# Fitting a nanobody to a DUF1642 protein

A surface that mixes charged and oily side chains poses a chemical problem: a binder must shield the nonpolar groups from water without stranding the polar ones. The site considered here, formed by helices and loops of a DUF1642 domain-containing protein from Lactiplantibacillus plantarum, is such a surface.

Target sequence: MKVCNREPLESEQFNSSEEQAKKLGIIRYRGHWYFPTSSGDQEVLNGDWIVNKSNSGTCIMTDEEFQQQYAGLPVIPKAVADWIERGKSEYIDLDTALMLIIAARADAPEVTGPSKLIWSTHIADIAIAWSIGYQVEVDK

Starting nanobody sequence: EVQLVESGGGVVQPGGSLRLSCVASRIDISGYFMAWYRQTPGNQRDWLATISRTGYLVYADSVKGRFTVSRDNAKNTVYLQMNSLRPEDTALYYCRDYWDDYWGQGTLVTVSS

Backbone model:
């Protein structure tokens, strides 16, 4: 099993089309598809995910691996993700972080901007994101 | 523009006490969560405590029972009462609008014999 970083990423599920293969740099050899890497060619099957990050490496993972790693994690706004990482870097534990959110919801309903996204995010999603991991919403 | 000015730092012996003040200008702190942080050289700032608009208090475990935060909205001021000081409390202490990025310049506390 390959371990990919959970940073914001671009991902695309392979559909075995020539057009998609050309776009992603996937080559065809003897009826099979391969993604070239510095350590050798990796076979890509229909339904596998190509996970690519800005200025970092590409991972190929099965749909089951992708779903197990990413689909079960909460999707949160970037502002919420940034606040989680700030709190961890400031040595705030989860209990304290949740108390601060509860206090903010009770105390300051008129505040606008990035802080409002933190307060409006489901507390269960924050708890999972803090403890285990998360996906970041893609801006549209 | 918003300013937060910390004061009250100094040199104190272990077991001693200090009271820090954070005076705000161009912001009415009555509408904001105020927080205290500290920083030692080469480290990130550590969160110590937050006080809500209405006086609800949350403390880091490292300072609970020794430090107390209060606010005086009429004076636009937040206080940090530090008791039973230890050498490891030596740091630059900052106040902050917790949910936003307004910081003071800090006040130095040194705990040494």
């Amino acid at each position: 099993m390959k371990v990919c970083n959970r940073e914001p990423l671009e991902s695309e599920q392979f559909n075995s089309s020539e057009e998609q293969a050309k776009k992603l740099g996937i080559i065809r050899y003897r009826g099979h598809w391969y993604f070239p890497t510095s350590s050798g060619d990796q076979e890509v099957l229909n339904g596998d995910w190509i996970v690519n990050k800005s200025n970092s490496g590409t991972c190929i993972m099965t749909d089951e691996e992708f779903q197990q790693q990413y689909a079960g994690l909460p999707v949160i706004p970037k502002a919420v993700a940034d606040w989680i990482e700030r709190g961890k870097s400031e040595y705030i534990d989860l209990d304290t972080a949740l108390m601060l959110i509860i206090a903010a919801r009770a105390d300051a309903p008129e505040v606008t901007g990035p802080s409002k996204l933190i307060w409006s995010t489901h507390i269960a999603d924050i708890a999972i994101a803090w403890s285990i991991g998360y996906q970041v919403e893609v801006d549209k | 523009e918003v300013q937060l000015v910390e004061s009250g730092g100094g040199v104190v012996q272990p077991g001693g006490s200090l009271r820090l003040s954070c005076v705000a200008s161009r912001i009415d702190i009555s509408g904001y969560f105020m927080a205290w942080y500290r920083q030692t050289p080469g480290n990130q700032r550590d969160w110590l405590a937050t006080i809500s608009r209405t006086g609800y208090l949350v403390y880091a475990d490292s300072v609970k029972g020794r430090f107390t935060v209060s606010r005086d909205n009429a004076k636009n001021t937040v206080y940090l009462q530090m008791n039973s000081l230890r050498p490891e409390d030596t740091a630059l202490y900052y106040c902050r609008d917790y949910w936003d990025d307004y910081w003071g310049q800090g006040t130095l506390v040194t705990v040494s014999s």

All structures and effects on binding are computed, and none has been tested by experiment. Numbering runs sequentially along each chain, without an antibody scheme. Each trial edits the current lead, the best nanobody so far, and residues belong to the nanobody unless marked as the target's.

## The CDR1 and CDR2 loops

Problem 1. The starting design has no reliable placement on the target, so its contacts are unknown. What follows from changing Phe33 to His in CDR1 and Arg53 to Lys in CDR2?

Solution. The pair is expected to hurt and is dropped. The placement remains uncertain, leaving no contacts to explain why.

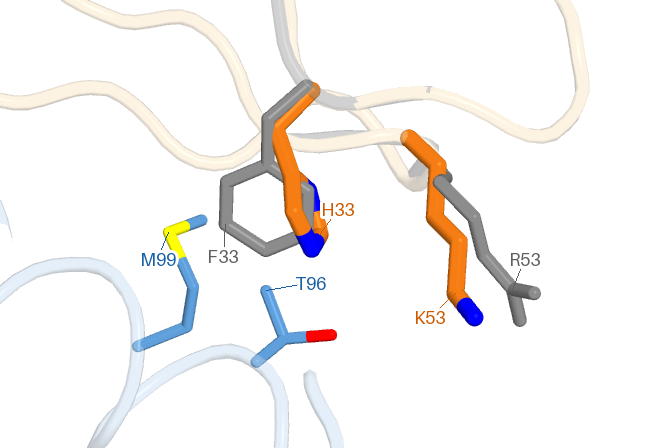
Phe33 to His and Arg53 to Lys with target Thr96 and Met99, the old binder laid onto the new pose; old side chains are gray, new ones orange and target residues blue. These views use one predicted model apiece and draw its polar contacts as dashes; the discussion ignores those that don't recur across predictions.

Problem 2. Ser52 in CDR2 has no assignable partner. What happens when Ser52 to Ala removes its hydroxyl?

Solution. The calculation disfavors the edit, so serine stays. Neither version settles convincingly on the target, and the cause is unclear.

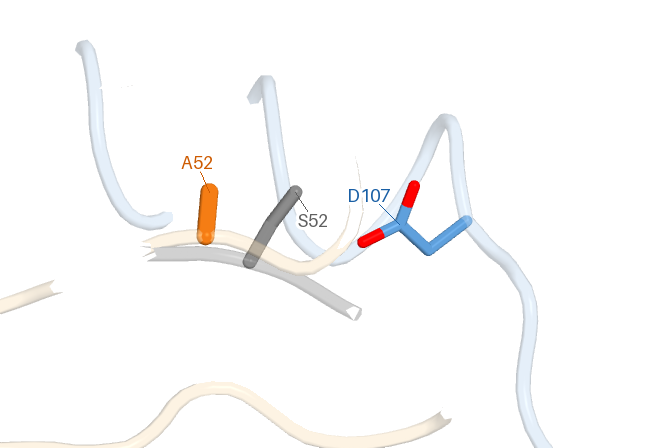
Ser52 to Ala, with target Asp107.

Problem 3. Still without known contacts, CDR2 takes Ser52 to Thr and Arg53 to Tyr. How do an added methyl and a ring in place of a charge fare?

Solution. They are predicted to be damaging, again with no dependable structure to interpret. The starting design remains the current lead.

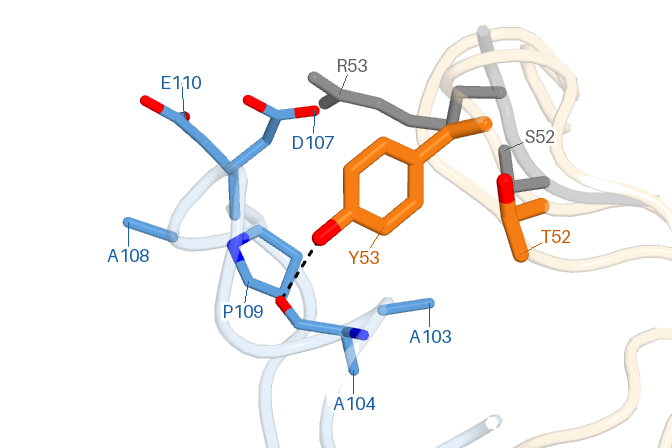
Ser52 to Thr and Arg53 to Tyr, with target Ala103, Ala104 and Asp107 through Glu110.

Problem 4. Gly31 in CDR1 has neither a side chain nor known contacts. What does Gly31 to Arg do?

Solution. It is expected to help greatly, giving a new current lead with a credible pose. Arg31 lies against target Glu110, forming a salt bridge and a hydrogen bond between their backbones. Charge pairing may locate the loop, and replacing flexible glycine may also steady it.

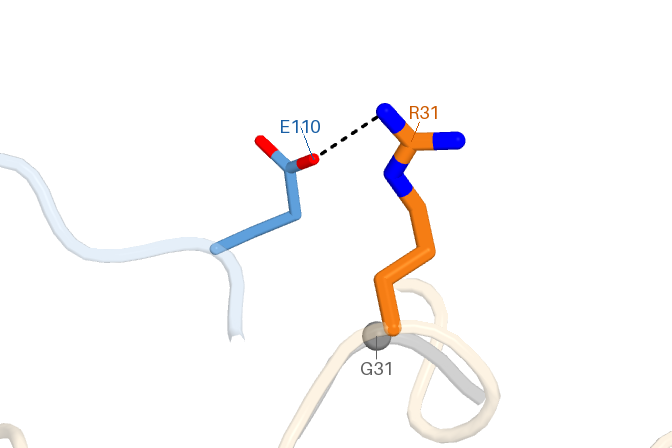
Gly31 to Arg, with target Glu110.

## Contacts across the three loops

Problem 5. Tyr56 in CDR2 touches target Ala103. Trp99 in CDR3 sits among target Trp83, Leu100, Ile101, Ala104, Pro109, Ser115, Ile118 and Trp119, its backbone hydrogen bonding to that serine. What comes of Tyr56 to Ser with Trp99 to Thr?

Solution. The pair is predicted to be severely damaging and is discarded. The pose is no longer trustworthy. Threonine probably cannot fill the tryptophan's hydrophobic pocket, though losing the tyrosine ring may contribute.

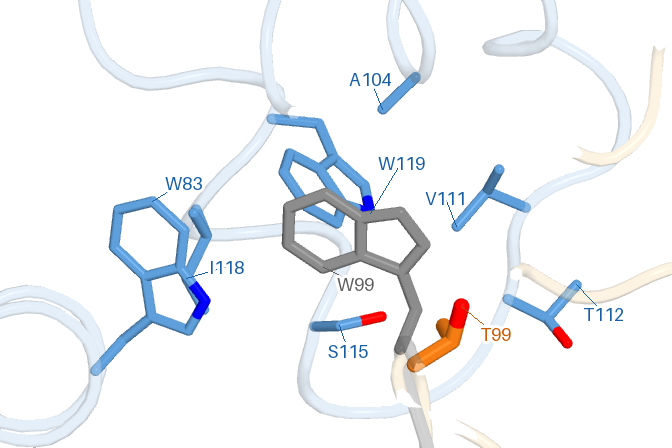
Trp99 to Thr, with target residues including Trp83, Ala104, Ile118 and Trp119.

Problem 6. Arg31 pairs with target Glu110, and its CDR1 neighbor Tyr32 rests on the same residue. How do Arg31 to Lys and Tyr32 to His fare?

Solution. The calculation favors them, and both carry forward. Lys31 keeps the arginine's contacts, while His32 adds a hydrogen bond to the backbone of target Glu110. Elsewhere, Asp100 gains a hydrogen bond to target Thr112, and Asp101 a salt bridge to target Arg86. This richer polar network may explain the gain, but neither edit is isolated here.

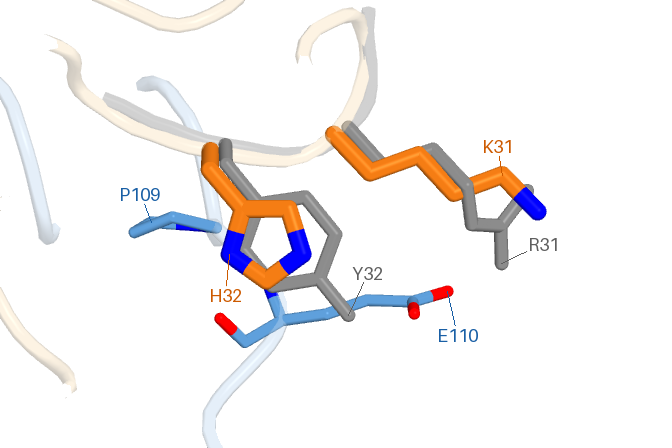
Arg31 to Lys and Tyr32 to His, with target Pro109 and Glu110.

Problem 7. Arg53 makes a salt bridge and hydrogen bonds with target Asp107. Arg96 in CDR3 pairs with target Glu90 and lies near the like charge of target Arg86. What is the effect of Arg53 to Thr and Arg96 to Glu?

Solution. The combination is predicted to be advantageous and joins the current lead. Thr53 hydrogen bonds to target Asp107 through both backbone and side chain, and touches target Pro109. Target Arg86 gains a salt bridge from Glu96 and a hydrogen bond from framework Tyr37, while Thr54 loses its backbone bond to target Asp107. Turning repulsion into attraction is a plausible reason, although the two edits cannot be separated.

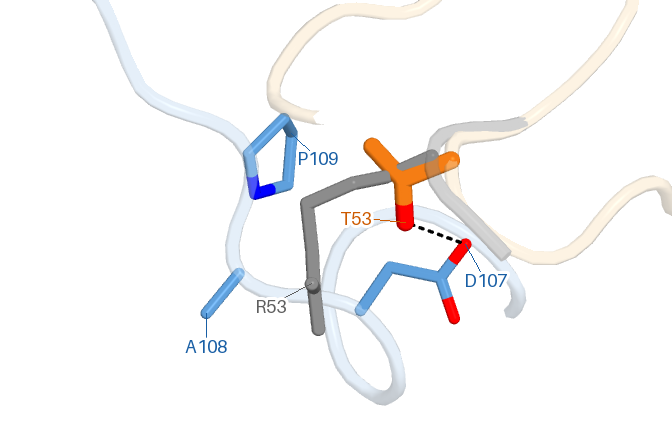
Arg53 to Thr, with target Asp107, Ala108 and Pro109.

## Around target Asp107 and Glu110

Problem 8. Lys31 now retains its packing and backbone bond with target Glu110 but shows no salt bridge. Phe33 covers target Leu100, Ala103, Ala104, Asp107 and Pro109. What do Lys31 to Arg and Phe33 to Tyr do?

Solution. They are predicted to be tolerated, with no clear gain, and are not kept. Arg31 restores the salt bridge, and Tyr33 adds hydrogen bonds to target Asp107 and the backbones of target Ala103 and Ala104. Val58 reaches target Leu100, but Ser52 loses its bond to target Asp107. The new bonds may only repay that loss and the cost of shedding water.

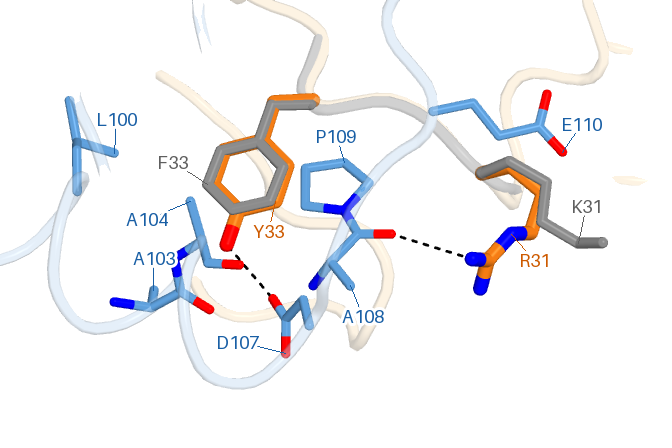
Lys31 to Arg and Phe33 to Tyr, with target residues including Ala103, Ala104, Asp107 and Glu110.

Problem 9. With Lys31 still resting on target Glu110, what does Lys31 to Arg do alone?

Solution. The calculation is indifferent, so lysine stays. Arginine keeps the backbone bond and adds the salt bridge, suggesting that this bridge is worth little when a positive side chain is already present.

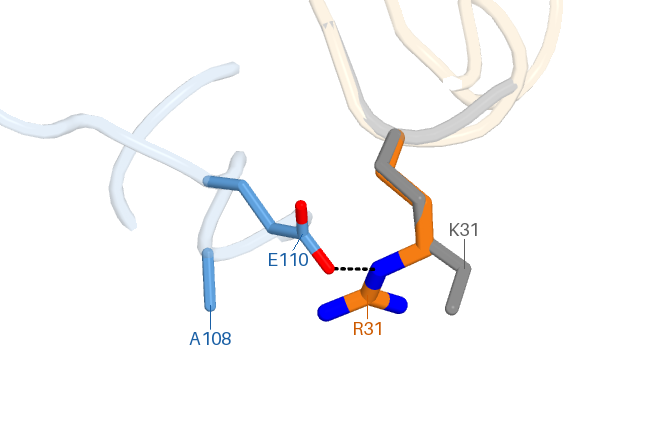
Lys31 to Arg, with target Ala108 and Glu110.

Problem 10. Thr54 in CDR2 leans on target Asp107, as Lys31 does on target Glu110. How does Thr54 to Ser fare alongside Lys31 to Arg?

Solution. Little change is expected, and the current lead stands. Arg31 again forms its salt bridge, and Ser54 hydrogen bonds to target Asp107 through backbone and hydroxyl. Tyr56 loses touch with target Ala103, so gains and losses may cancel.

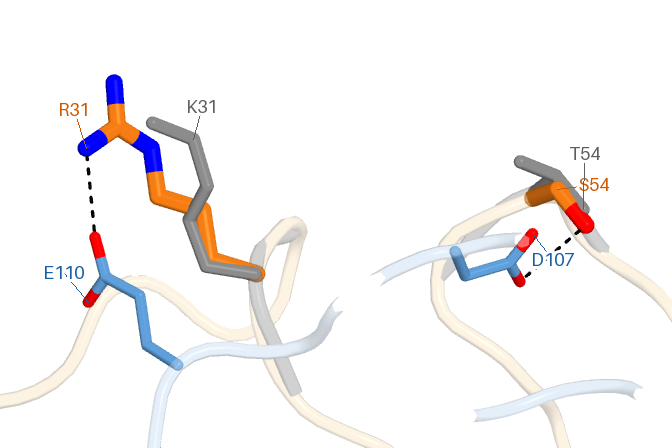
Lys31 to Arg and Thr54 to Ser, with target Asp107 and Glu110.

## Where CDR2 and CDR3 meet the target

Problem 11. Thr53 hydrogen bonds to target Asp107 and touches target Pro109. Tyr98 in CDR3 hydrogen bonds to target Trp83 and rests on target Leu100. What follows from Thr53 to Ile and Tyr98 to Arg?

Solution. The calculation strongly disfavors the pair, which is dropped. No reliable pose remains, so explanations are tentative: isoleucine lacks the hydroxyl that meets the aspartate, and arginine brings charge to a largely nonpolar patch.

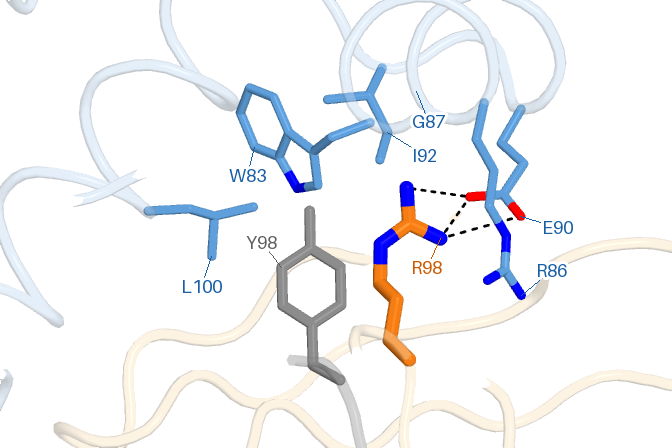
Tyr98 to Arg, with target residues including Trp83, Arg86, Ile92 and Leu100.

Problem 12. Ser52 hydrogen bonds to target Asp107. Asp100 in CDR3 lies against target Val111 and Thr112, bonding to that threonine's hydroxyl and the backbones of target Thr112 and Gly113. What happens with Ser52 to Asn and Asp100 to Asn?

Solution. These edits are expected to hurt and are left behind. Asn52 keeps the serine's bond, but Asn100 now bonds to the backbones of target Glu110 and Thr112. His32 loses its hydrogen bond, and Tyr56 its contact with target Ala103. An amide may suit this target loop less well than a carboxylate, whose oxygens both accept hydrogen bonds, though the bulkier Asn52 could also matter.

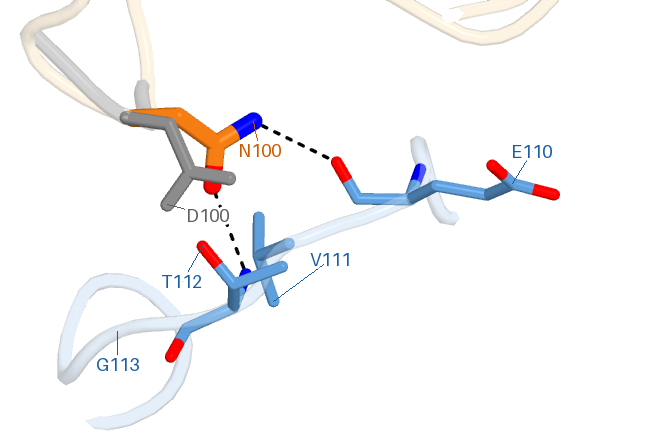
Asp100 to Asn, with target Glu110 through Gly113.

Problem 13. Tyr98 offers a hydrogen bond to target Trp83 and packing to target Leu100. What does Tyr98 to Phe do?

Solution. Removing the hydroxyl is predicted to be tolerated, though the current lead keeps tyrosine. Phe98 nestles against target Trp83, Ile92 and Leu100. Trp99 picks up target Ile101 and Tyr102 bonds to target Thr112, while Tyr37 loses its bond to target Arg86. Added packing seems to offset the lost hydrogen bonds.

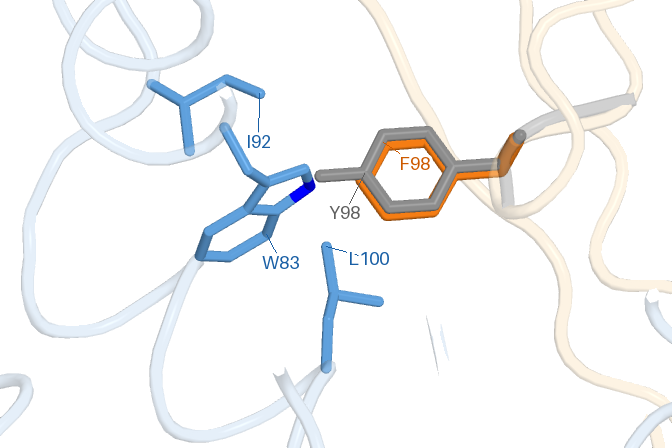
Tyr98 to Phe, with target Trp83, Ile92 and Leu100.

Problem 14. Thr54 still leans on target Asp107. How does Thr54 to Ser fare by itself?

Solution. The edit is computed to be neutral and is not adopted. As in trial 10, Ser54 gains hydrogen bonds to target Asp107 while Tyr56 leaves target Ala103, apparently an even exchange.

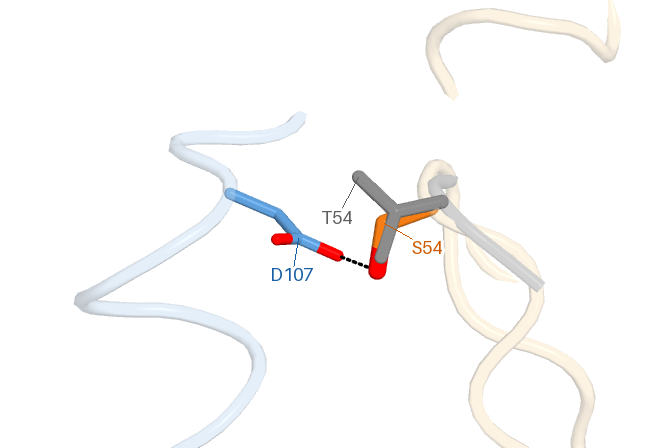
Thr54 to Ser, with target Asp107.

Problem 15. Trp99 occupies its hydrophobic pocket, while Tyr102 in CDR3 only grazes target Thr112. What comes of Trp99 to Tyr and Tyr102 to Arg?

Solution. The pair is disfavored by the calculation and set aside. Tyr99 keeps most pocket contacts but trades packing against target Leu100 for a hydrogen bond to its backbone, and Tyr98 loses its bond to target Trp83. Arg102 remains peripheral. The smaller ring probably fills the pocket less well, although the added charge cannot be ruled out.

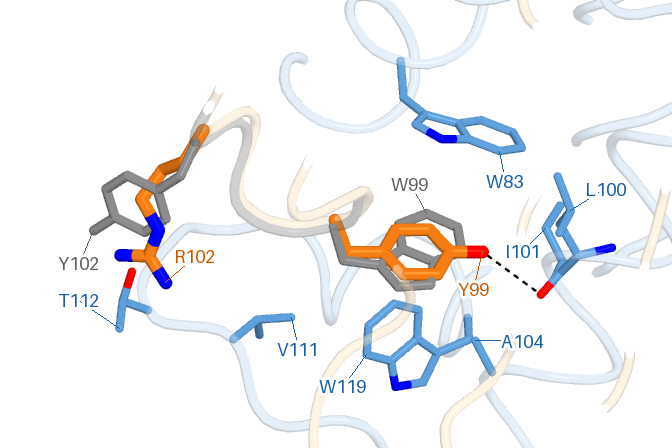
Trp99 to Tyr and Tyr102 to Arg, with target residues including Trp83, Leu100, Thr112 and Trp119.

Problem 16. Asp100 bonds to target Thr112 and Gly113, and its CDR3 neighbor Asp101 forms a salt bridge with target Arg86. What do Asp100 to Tyr and Asp101 to Gln do?

Solution. They are predicted to be damaging, and neither is kept. Tyr100 lies on target Gly113 and Pro114 and bonds to the backbone of target Glu110, while Gln101 merely touches target Arg86. Trp99 gains contact with target Val111, but Lys31 loses its hold on target Glu110 and His32 its bond there. Removing both charges and unsettling CDR1 likely outweigh the new contacts.

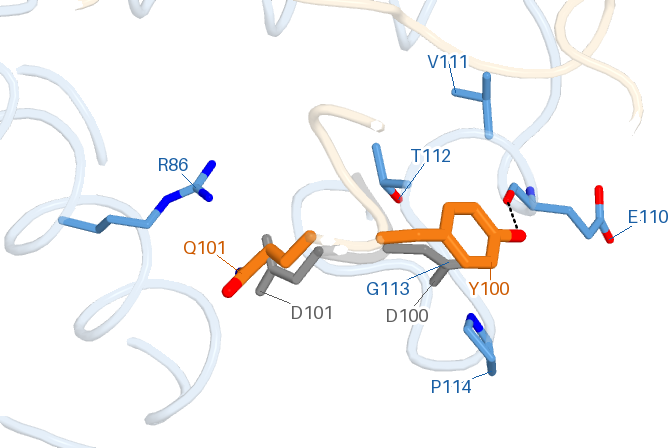
Asp100 to Tyr and Asp101 to Gln, with target Arg86 and Glu110 through Pro114.

## The whole interface

The best design comes from trial 7 and differs from the start by Gly31 to Lys, Tyr32 to His, Arg53 to Thr and Arg96 to Glu. The calculation strongly favors it over the start, with moderate confidence in its interface.

Final sequence: EVQLVESGGGVVQPGGSLRLSCVASRIDISKHFMAWYRQTPGNQRDWLATISTTGYLVYADSVKGRFTVSRDNAKNTVYLQMNSLRPEDTALYYCEDYWDDYWGQGTLVTVSS

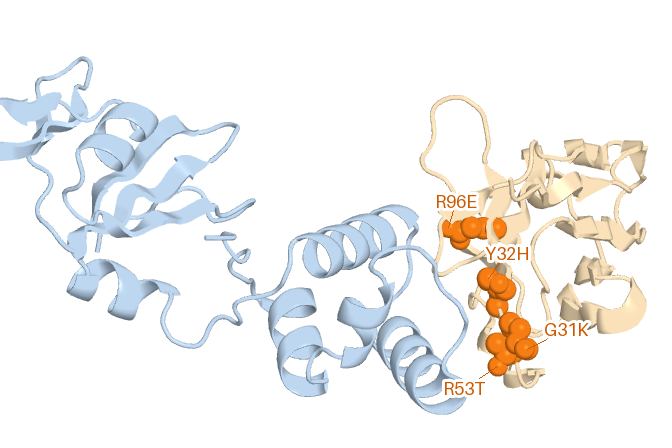
The final complex, with the target pale blue, the binder pale orange and side chains that differ from the start as orange spheres.

The predictions favor an aromatic center bordered by matched polar groups. At the center, Trp99 fills the pocket lined by target Trp83, Leu100, Ile118 and Trp119, with either Phe or Tyr at binder positions 33 and 98.

Around it, they favor Lys or Arg at position 31, together with His32, against target Glu110, and small hydroxyl side chains at positions 52 to 54 around target Asp107. Asp100 engages the target loop at Thr112 and Gly113, while Glu96 and Asp101 answer target Arg86.

The predictions argue against shrinking Trp99, neutralizing the CDR3 aspartates, or combining a nonpolar residue at 53 with a positive one at 98, though each warning rests on paired edits. Extra hydrogen bonds or salt bridges do not by themselves ensure better predicted binding.